Student: The target is very short patch repair endonuclease: MIDTLSPEQRSERMARIRGRDTKPELSIRKALHARGFRYRLHDKRLPGKPDLVFPSRRKIVFVHGCFWHMHGDACALARMPKSNLDFWRAKLEGNRTRDAMKLEQLGAMGWKVLVVWECELRDMESVLTRLMTFLNEDAGEMK

The starting design is a 92-residue minibinder: QESLREDAAELLRAIAQDDANNPPNSVREFLDHNGMSDASEEALAQIAMAAMVVAEERGYDLGEDADEEIEISEEAVDDLLARIRELLEEDQ

Folding the sequences together gives this model.
């Protein structure tokens, strides 16, 4: 049998096609929630619809796909396709520009932001250490 | 058949509304679920580009400003599936 999924499981699969509730994102969310952190998801009222919003801490976490957000030439998950480079470069560079603008907007609004890249999740302990440090930093580190 | 078409519409919608965090991976999920796996990384990228082109040609919203779910036409699904089949055939 090719499709053994229930209607509910199929709905979850379709959500993953849309880029919601990805395994990396869910892993981070579960680990943080288990450690007592509480957050809002995909807040549409903020620039960039941030993946995780911590209102009481005034902090935001983005989980970026390395290809779509152009992590960089050194990242295997961000490798450019072999063909149609003009199309892909224009599209991905546009995304990078919009990401930078949204980070500036959020900073101007008083938010502190951390970006976690898809490729970094291979070392979840390191990512969680960075997240815990970031979330526990005092607001007095703002300049 | 109906599941395939629903998944294809969802792929188009995700890409058109900028909800796909990694369009080639969204394509991989679509292909795996529908038994069309074994695509090379290059084919995944080409299919993602085809989906973007299909959406752009029909004026579907491609930015964050779109709050409502867009309606994907049956013709757009047909076009996307035809392009996917062609690209997978070339990948072999």
């Amino acid at each position: 049998m090719i499709d053994t999924l229930s209607p509910e499981q199929r709905s979850e699969r379709m959500a993953r096609i849309r880029g919601r509730d990805t395994k990396p994102e869910l892993s981070i969310r579960k680990a943080l929630h288990a450690r007592g952190f509480r957050y809002r998801l995909h807040d549409k009222r903020l620039p960039g619809k941030p993946d995780l919003v911590f209102p009481s801490r005034r902090k935001i976490v983005f989980v970026h796909g390395c290809f779509w957000h152009m992590h960089g030439d050194a990242c295997a998950l961000a490798r450019m396709p072999k063909s149609n480079l003009d199309f892909w470069r224009a599209k991905l560079e546009g995304n990078r520009t919009r990401d930078a603008m949204k980070l500036e907007q959020l900073g101007a609004m008083g938010w502190k932001v951390l970006v976690v890249w898809e490729c970094e999740l291979r070392d979840m302990e390191s990512v969680l250490t960075r997240l815990m440090t970031f979330l526990n930093e005092d607001a007095g580190e703002m300049k | 058949q109906e599941s395939l078409r629903e998944d294809a519409a969802e792929l188009l919608r995700a890409i058109a509304q900028d909800d796909a965090n990694n369009p080639p991976n969204s394509v991989r999920e679509f292909l795996d679920h529908n038994g069309m796996s074994d695509a090379s990384e290059e084919a995944l990228a080409q299919i993602a580009m085809a989906a973007m082109v299909v959406a752009e040609e029909r004026g579907y919203d491609l930015g964050e400003d779109a709050d409502e779910e867009i309606e994907i036409s049956e013709e757009a699904v047909d076009d996307l599936l035809a392009r996917i089949r062609e690209l997978l055939e070339e990948d072999q």

How does it sit?

Tutor: Binder helix 1 lies along target Met14, Ile17 and Arg18, helix 2 begins beside target Phe67 and Trp68, and helix 3 covers target Pro81, Phe87 and Trp88. All structures and effects on binding here are computed, not measured.

Student: Are p.Pro24Glu, p.His33Arg and p.Gln46Asp tolerated together without loss of affinity?

Tutor: No, predicted affinity falls sharply. Originally, binder Pro24 touches target Phe67, His33 meets target Arg13, and Gln46 hydrogen-bonds to target Ser83. The mutant cannot be placed reliably. Charge beside an aromatic ring, or arginine facing arginine, may be unfavorable.

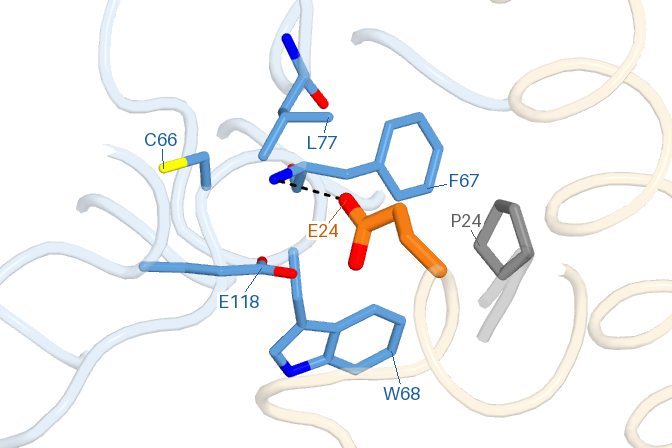
The p.Pro24Glu site near target Phe67 and Trp68, with the old side chain gray, the new orange and target residues blue. Dashes in these pictures mark polar contacts in a single prediction; the description keeps to bonds found in a majority of the models.

Student: Where does the mutant with p.Glu10Lys, p.Asp18Glu and p.Ala48Asn land relative to the start?

Tutor: Far below it in the predictions, with no dependable binding position. Binder Lys10 reverses a charge that paired with target Arg18, and Asn48 puts a polar group where alanine met target Trp88. Either could hurt, while binder Asp18 only grazed target Trp68.

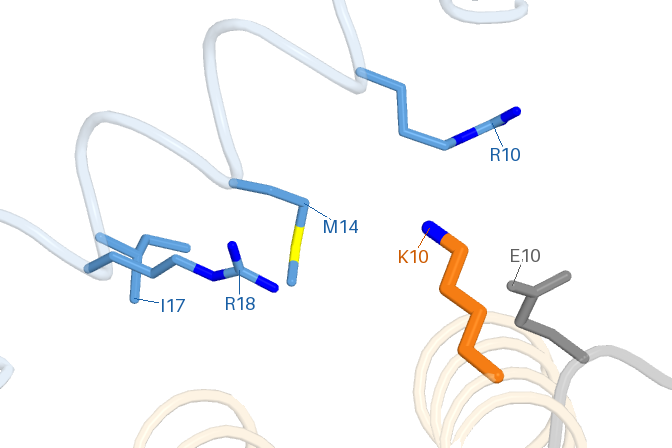
The p.Glu10Lys site with target Arg10, Met14, Ile17 and Arg18.

Student: Would p.Ala20Val, p.Ala45Trp and p.Met49Tyr make it bind any differently?

Tutor: Yes, it is predicted to bind more strongly, and becomes the current lead. Binder Ala45 reached only target Pro81, whereas Trp45 also reaches target Phe67 and Trp88. Binder Val20 settles against target Arg18 and Trp68, its backbone hydrogen-bonding to the latter. Binder Tyr49 keeps methionine's contacts with target Asn84 and Phe87 but loses Trp88. Better coverage of this aromatic patch plausibly helps, though no single change can take the credit.

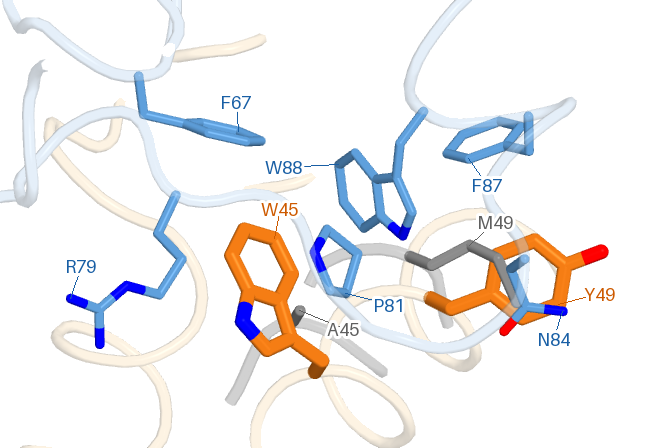
The p.Met49Tyr and p.Ala45Trp sites with target Phe67, Pro81, Phe87 and Trp88.

Student: Suppose I claim that p.Trp45Phe with p.Tyr49Met improves on the current lead. Do you agree?

Tutor: I disagree; modelled binding is much worse. The mutant has no trustworthy placement. Losing the fit of binder Trp45 against target Phe67, Pro81 and Trp88, or of Tyr49 against target Asn84 and Phe87, may be responsible. Being hydrophobic is apparently not enough.

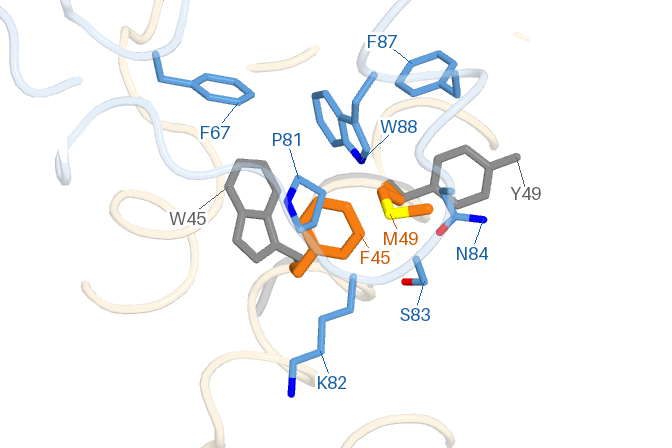
The p.Trp45Phe and p.Tyr49Met changes laid onto the earlier design's pose, with target Phe67, Pro81, Phe87 and Trp88.

Student: Which binds more tightly, the current lead or a mutant with p.Asn21Asp, p.Glu29Asp and p.Trp45Ala?

Tutor: The current lead, by a wide predicted margin. Binder Asn21 hydrogen-bonded to the backbone of target Gly19, and Glu29 paired with target Arg16. Altering both while removing the binder's Trp45 ring probably strips away too much, but the mutant's position is too uncertain to tell.

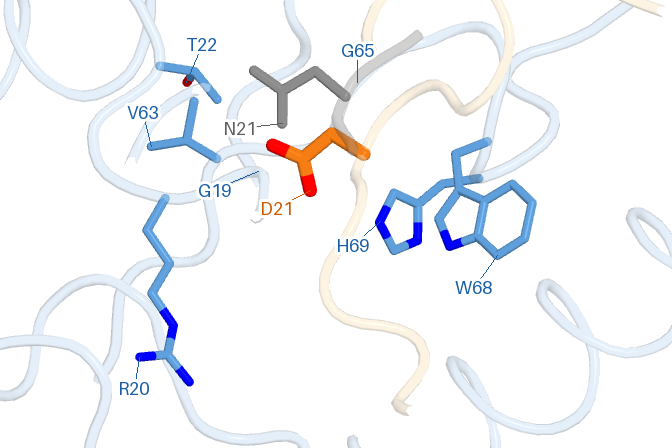
The p.Asn21Asp site with target Gly19, Arg20, Gly65 and Trp68.

Student: Would binding be better or worse after p.His33Asp and p.Met52Phe?

Tutor: Better, by prediction, and both are carried forward. Binder Asp33 stays against target Arg13 and adds a salt bridge to target Arg16. Binder Phe52 meets target Phe87, Trp88 and Lys91, as methionine did, but a rigid ring may suit those aromatic neighbors better.

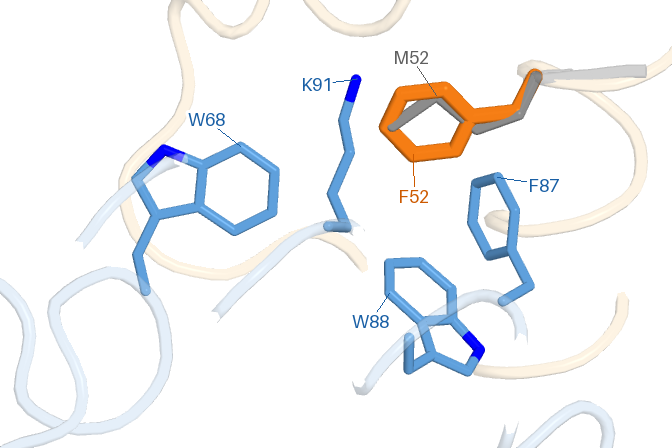
The p.Met52Phe site with target Trp68, Phe87, Trp88 and Lys91.

Student: Can the current lead take p.Ala14Tyr and p.Trp45Ile without losing affinity?

Tutor: No, computed affinity drops. Binder Ile45 retains tryptophan's partners, though it offers them less surface. Binder Tyr14 adds target Ile17 to its Arg18 contact, while binder Asp18 loses target Trp68 and Lys91. Either change could be costly.

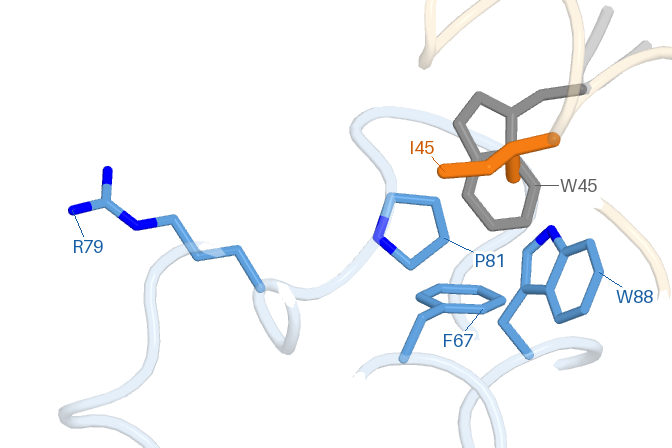
The p.Trp45Ile site with target Phe67, Pro81 and Trp88.

Student: Where do p.Ser3Thr, p.Glu10Trp and p.Glu29Thr put the design relative to the current lead?

Tutor: Below it, as modelled. Binder Trp10 touches target Arg10 and Met14 but gives up the salt bridge to target Arg18. Binder Thr29 still meets target Arg16 without pairing charges, and binder position 3 remains peripheral. The lost salt bridges are a likely cause.

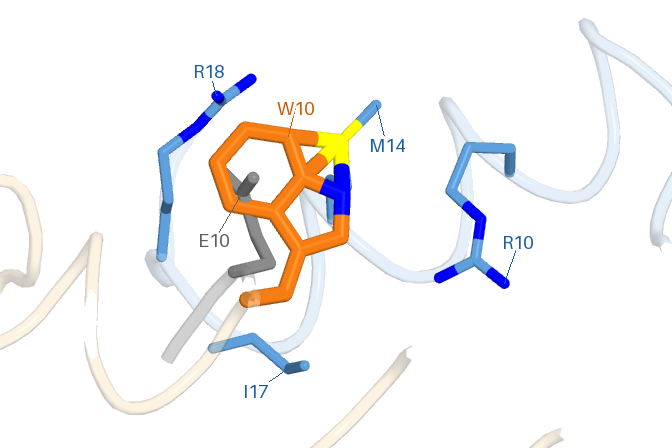
The p.Glu10Trp site with target Arg10, Met14 and Arg18.

Student: Would p.Phe30Val with p.Asp33Gln alter binding?

Tutor: Yes, stronger binding is expected, making this the current lead. Binder Phe30 had no consistent partner, whereas Val30 rests on target Ile17, which binder Asp7 and Leu11 now also reach. Binder Gln33 keeps target Arg13 but gives up the bridge to Arg16, and binder Gln17 gains a hydrogen bond to target Arg18. Perhaps the helices close more snugly around the target's isoleucine.

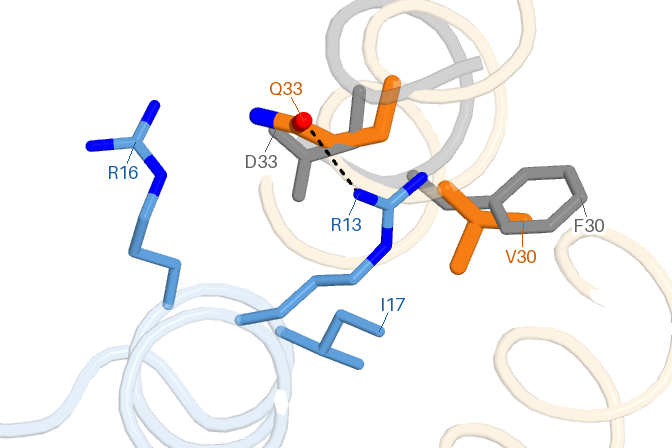
The p.Asp33Gln and p.Phe30Val sites with target Arg13, Arg16 and Ile17.

Student: Agree or disagree: p.Ser3Glu with p.Ala14Leu makes a better binder?

Tutor: Disagree; predicted binding is worse. Binder Glu3 touches target Leu5 and Arg13 but lacks serine's hydrogen bond to that arginine. Binder Leu14 reaches target Ile17, while binder Leu11 loses it and Gln17 loses its bond to target Arg18. Added bulk may displace useful neighbors.

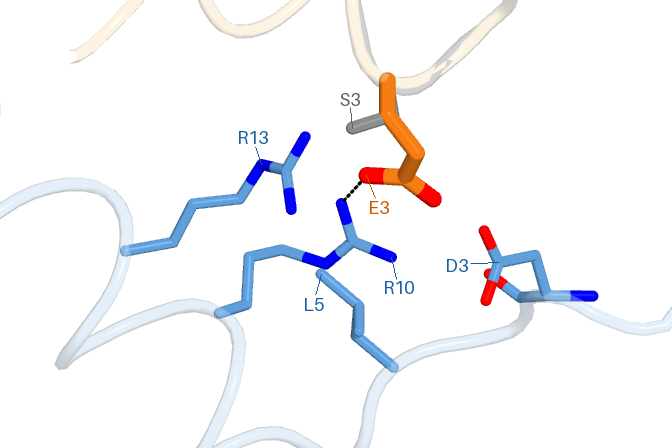
The p.Ser3Glu site with target Leu5, Arg10 and Arg13.

Student: Compare the p.Ala14Arg and p.Asn22Val mutant with the current lead. Which holds more tightly?

Tutor: The current lead, the predictions say. Binder Arg14 gains target Ile17 but brings positive charge beside target Arg18, whose hydrogen bond from binder Gln17 again disappears. Binder position 22 only skims the target either way, so position 14 is the likelier cause.

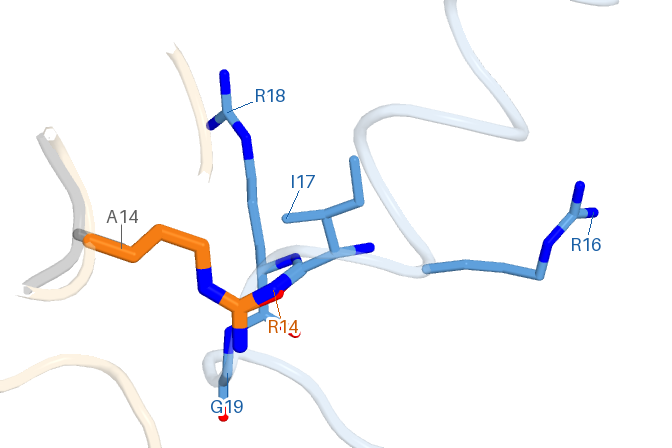
The p.Ala14Arg site with target Ile17 and Arg18.

Student: Is binding better or worse with p.Val20Tyr and p.Gln46Ala?

Tutor: Much worse, as computed. Binder Tyr20 still touches target Trp68 but loses the backbone hydrogen bond, perhaps because its ring shifts the loop. Target Ser83 also loses its faint contact with binder position 46 and its hydrogen bond from binder Glu42.

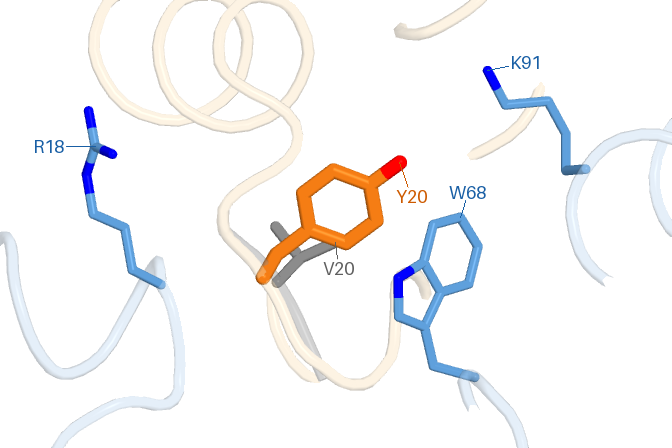
The p.Val20Tyr site with target Arg18, Trp68 and Lys91.

Student: Are p.Gln1Lys and p.Asp7Asn tolerated?

Tutor: No, predicted affinity is reduced. Binder position 1 has no stable contact before or after. Binder Asn7 keeps target Ile17 but loses aspartate's salt bridges to target Arg10 and Arg13. The two side chains are similar in size, which points to charge.

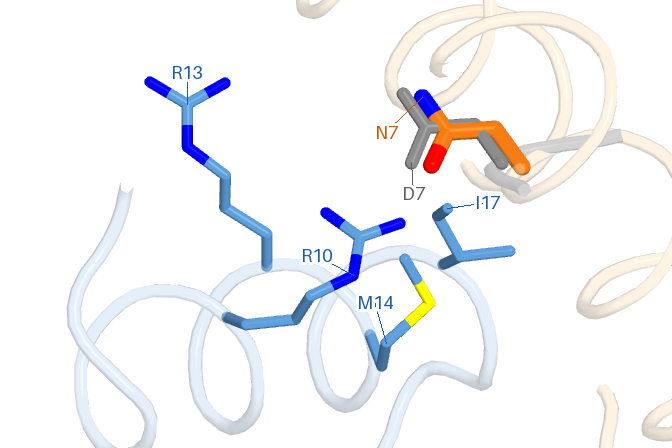
The p.Asp7Asn site with target Arg10, Arg13 and Ile17.

Student: Where does a mutant with p.Pro23Glu, p.Ser26Thr and p.Glu64Asp land?

Tutor: Far below the current lead in modelled binding. Binder Pro23 nestled among target Phe67, Trp68 and Trp88, whereas Glu23 merely brushes Trp68. Binder Thr26 touches target Ile17 without serine's hydrogen bond to its backbone, and the shorter Asp64 loses target Lys102. All three losses may contribute.

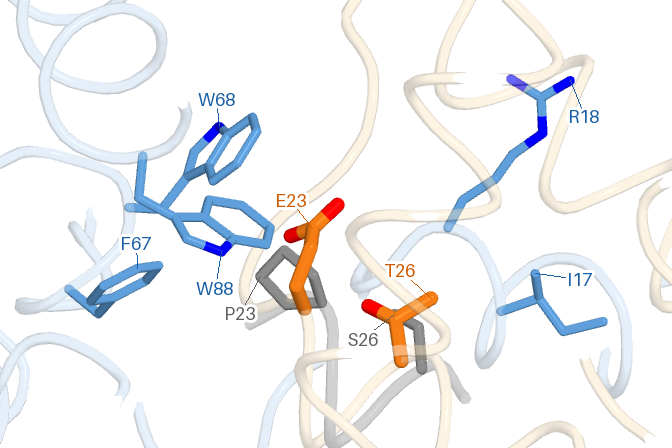
The p.Pro23Glu and p.Ser26Thr sites with target Ile17, Phe67, Trp68 and Trp88.

Student: Would the design bind differently with p.Glu42Asp and p.Phe52Tyr?

Tutor: Yes, more weakly, according to the prediction. Binder Asp42, a carbon shorter, loses the hydrogen bond to target Ser83. Binder Tyr52 keeps phenylalanine's partners, so its contacts reveal no penalty for the hydroxyl, although binder Asp18 and Val20 no longer rest against target Trp68.

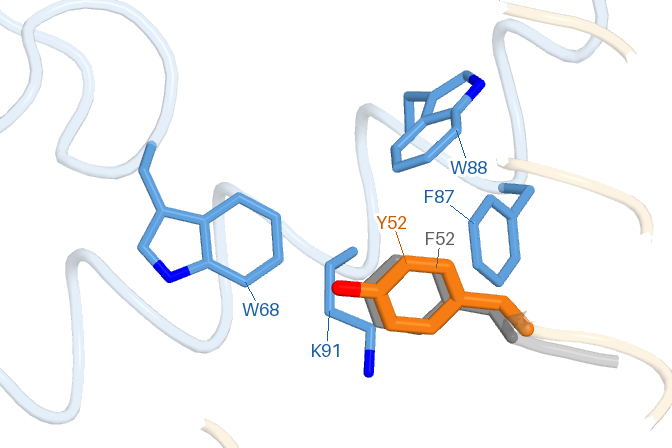
The p.Phe52Tyr site with target Trp68, Phe87, Trp88 and Lys91.

Student: Would you agree that p.Ala14Val, p.Asp18Glu and p.Glu64Asp together beat the current lead?

Tutor: No, computed binding is worse. Binder Glu18 keeps target Trp68 and Lys91 but loses the bridge to Arg98. Binder Asp64 pairs with target Lys102 this time, with less packing. Binder Val14 stays on target Arg18, yet binder Gln17 again loses its bond there. Preserving charge apparently need not preserve fit.

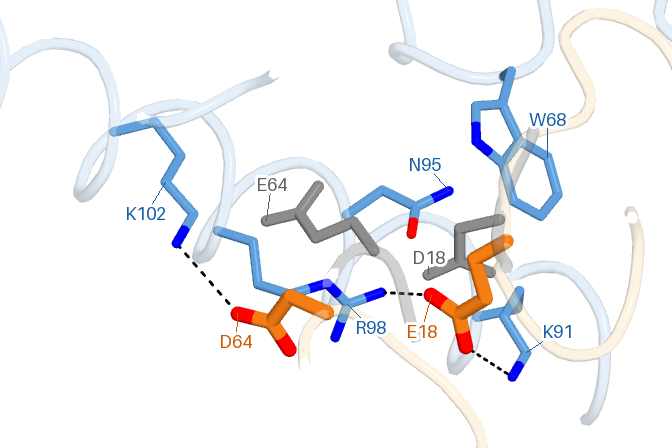
The p.Asp18Glu and p.Glu64Asp sites with target Trp68, Lys91, Arg98 and Lys102.

Student: Would it bind better or worse after p.Ser26Tyr and p.Phe52Asp?

Tutor: Far worse, by prediction, and no convincing complex emerges. Binder Tyr26 may be too large where serine bonded to the backbone of target Ile17. Binder Asp52 substitutes a charge for a ring that lay among the target's aromatics, where shedding water would probably be costly.

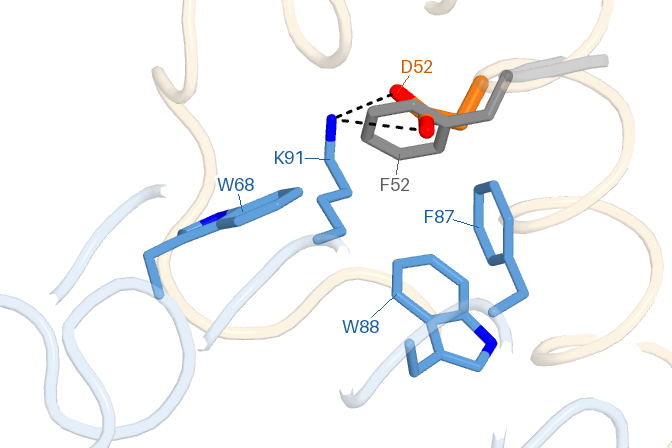
The p.Phe52Asp site with target Trp68, Phe87, Trp88 and Lys91.

Student: Which design is best overall?

Tutor: The one carrying p.Ala20Val, p.Phe30Val, p.His33Gln, p.Ala45Trp, p.Met49Tyr and p.Met52Phe, predicted to bind far better than the start: QESLREDAAELLRAIAQDDVNNPPNSVREVLDQNGMSDASEEALWQIAYAAFVVAEERGYDLGEDADEEIEISEEAVDDLLARIRELLEEDQ

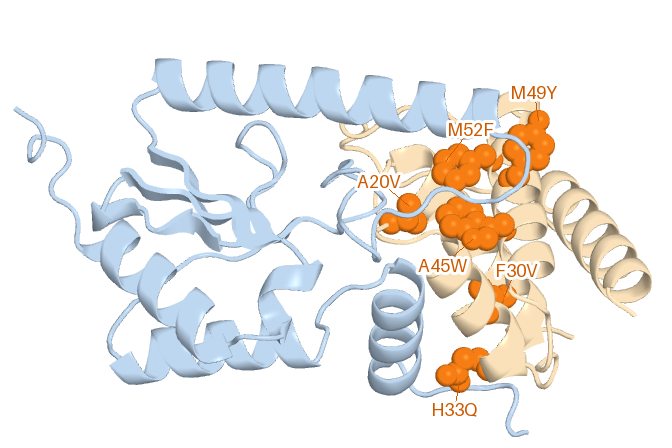
The whole final complex, with the target pale blue, the binder pale orange and side chains differing from the start as orange spheres.

Student: What does this target want from a binder?

Tutor: The predictions favor rings against the target's patch of Phe67, Trp68, Phe87 and Trp88: binder Trp45, Tyr49 and Phe52, supported by compact Val20, Pro23 and Ala48. Around target Ile17 they favor nonpolar binder Leu11 and Val30, with Ser26 bonding to the target backbone. They also favor acids of suitable reach: binder Asp7 for target Arg10 and Arg13, Glu10 for target Arg18, Glu29 for target Arg16, Asp18 for target Lys91 and Arg98, Glu42 for target Ser83, and Glu64 for target Lys102.

They disfavor neutralizing, reversing or resizing those acids, introducing charge into the aromatic patch, shrinking binder Trp45, and enlarging binder Ala14, Val20 or Ser26. Because the changes come in groups, each preference at a single position remains an inference.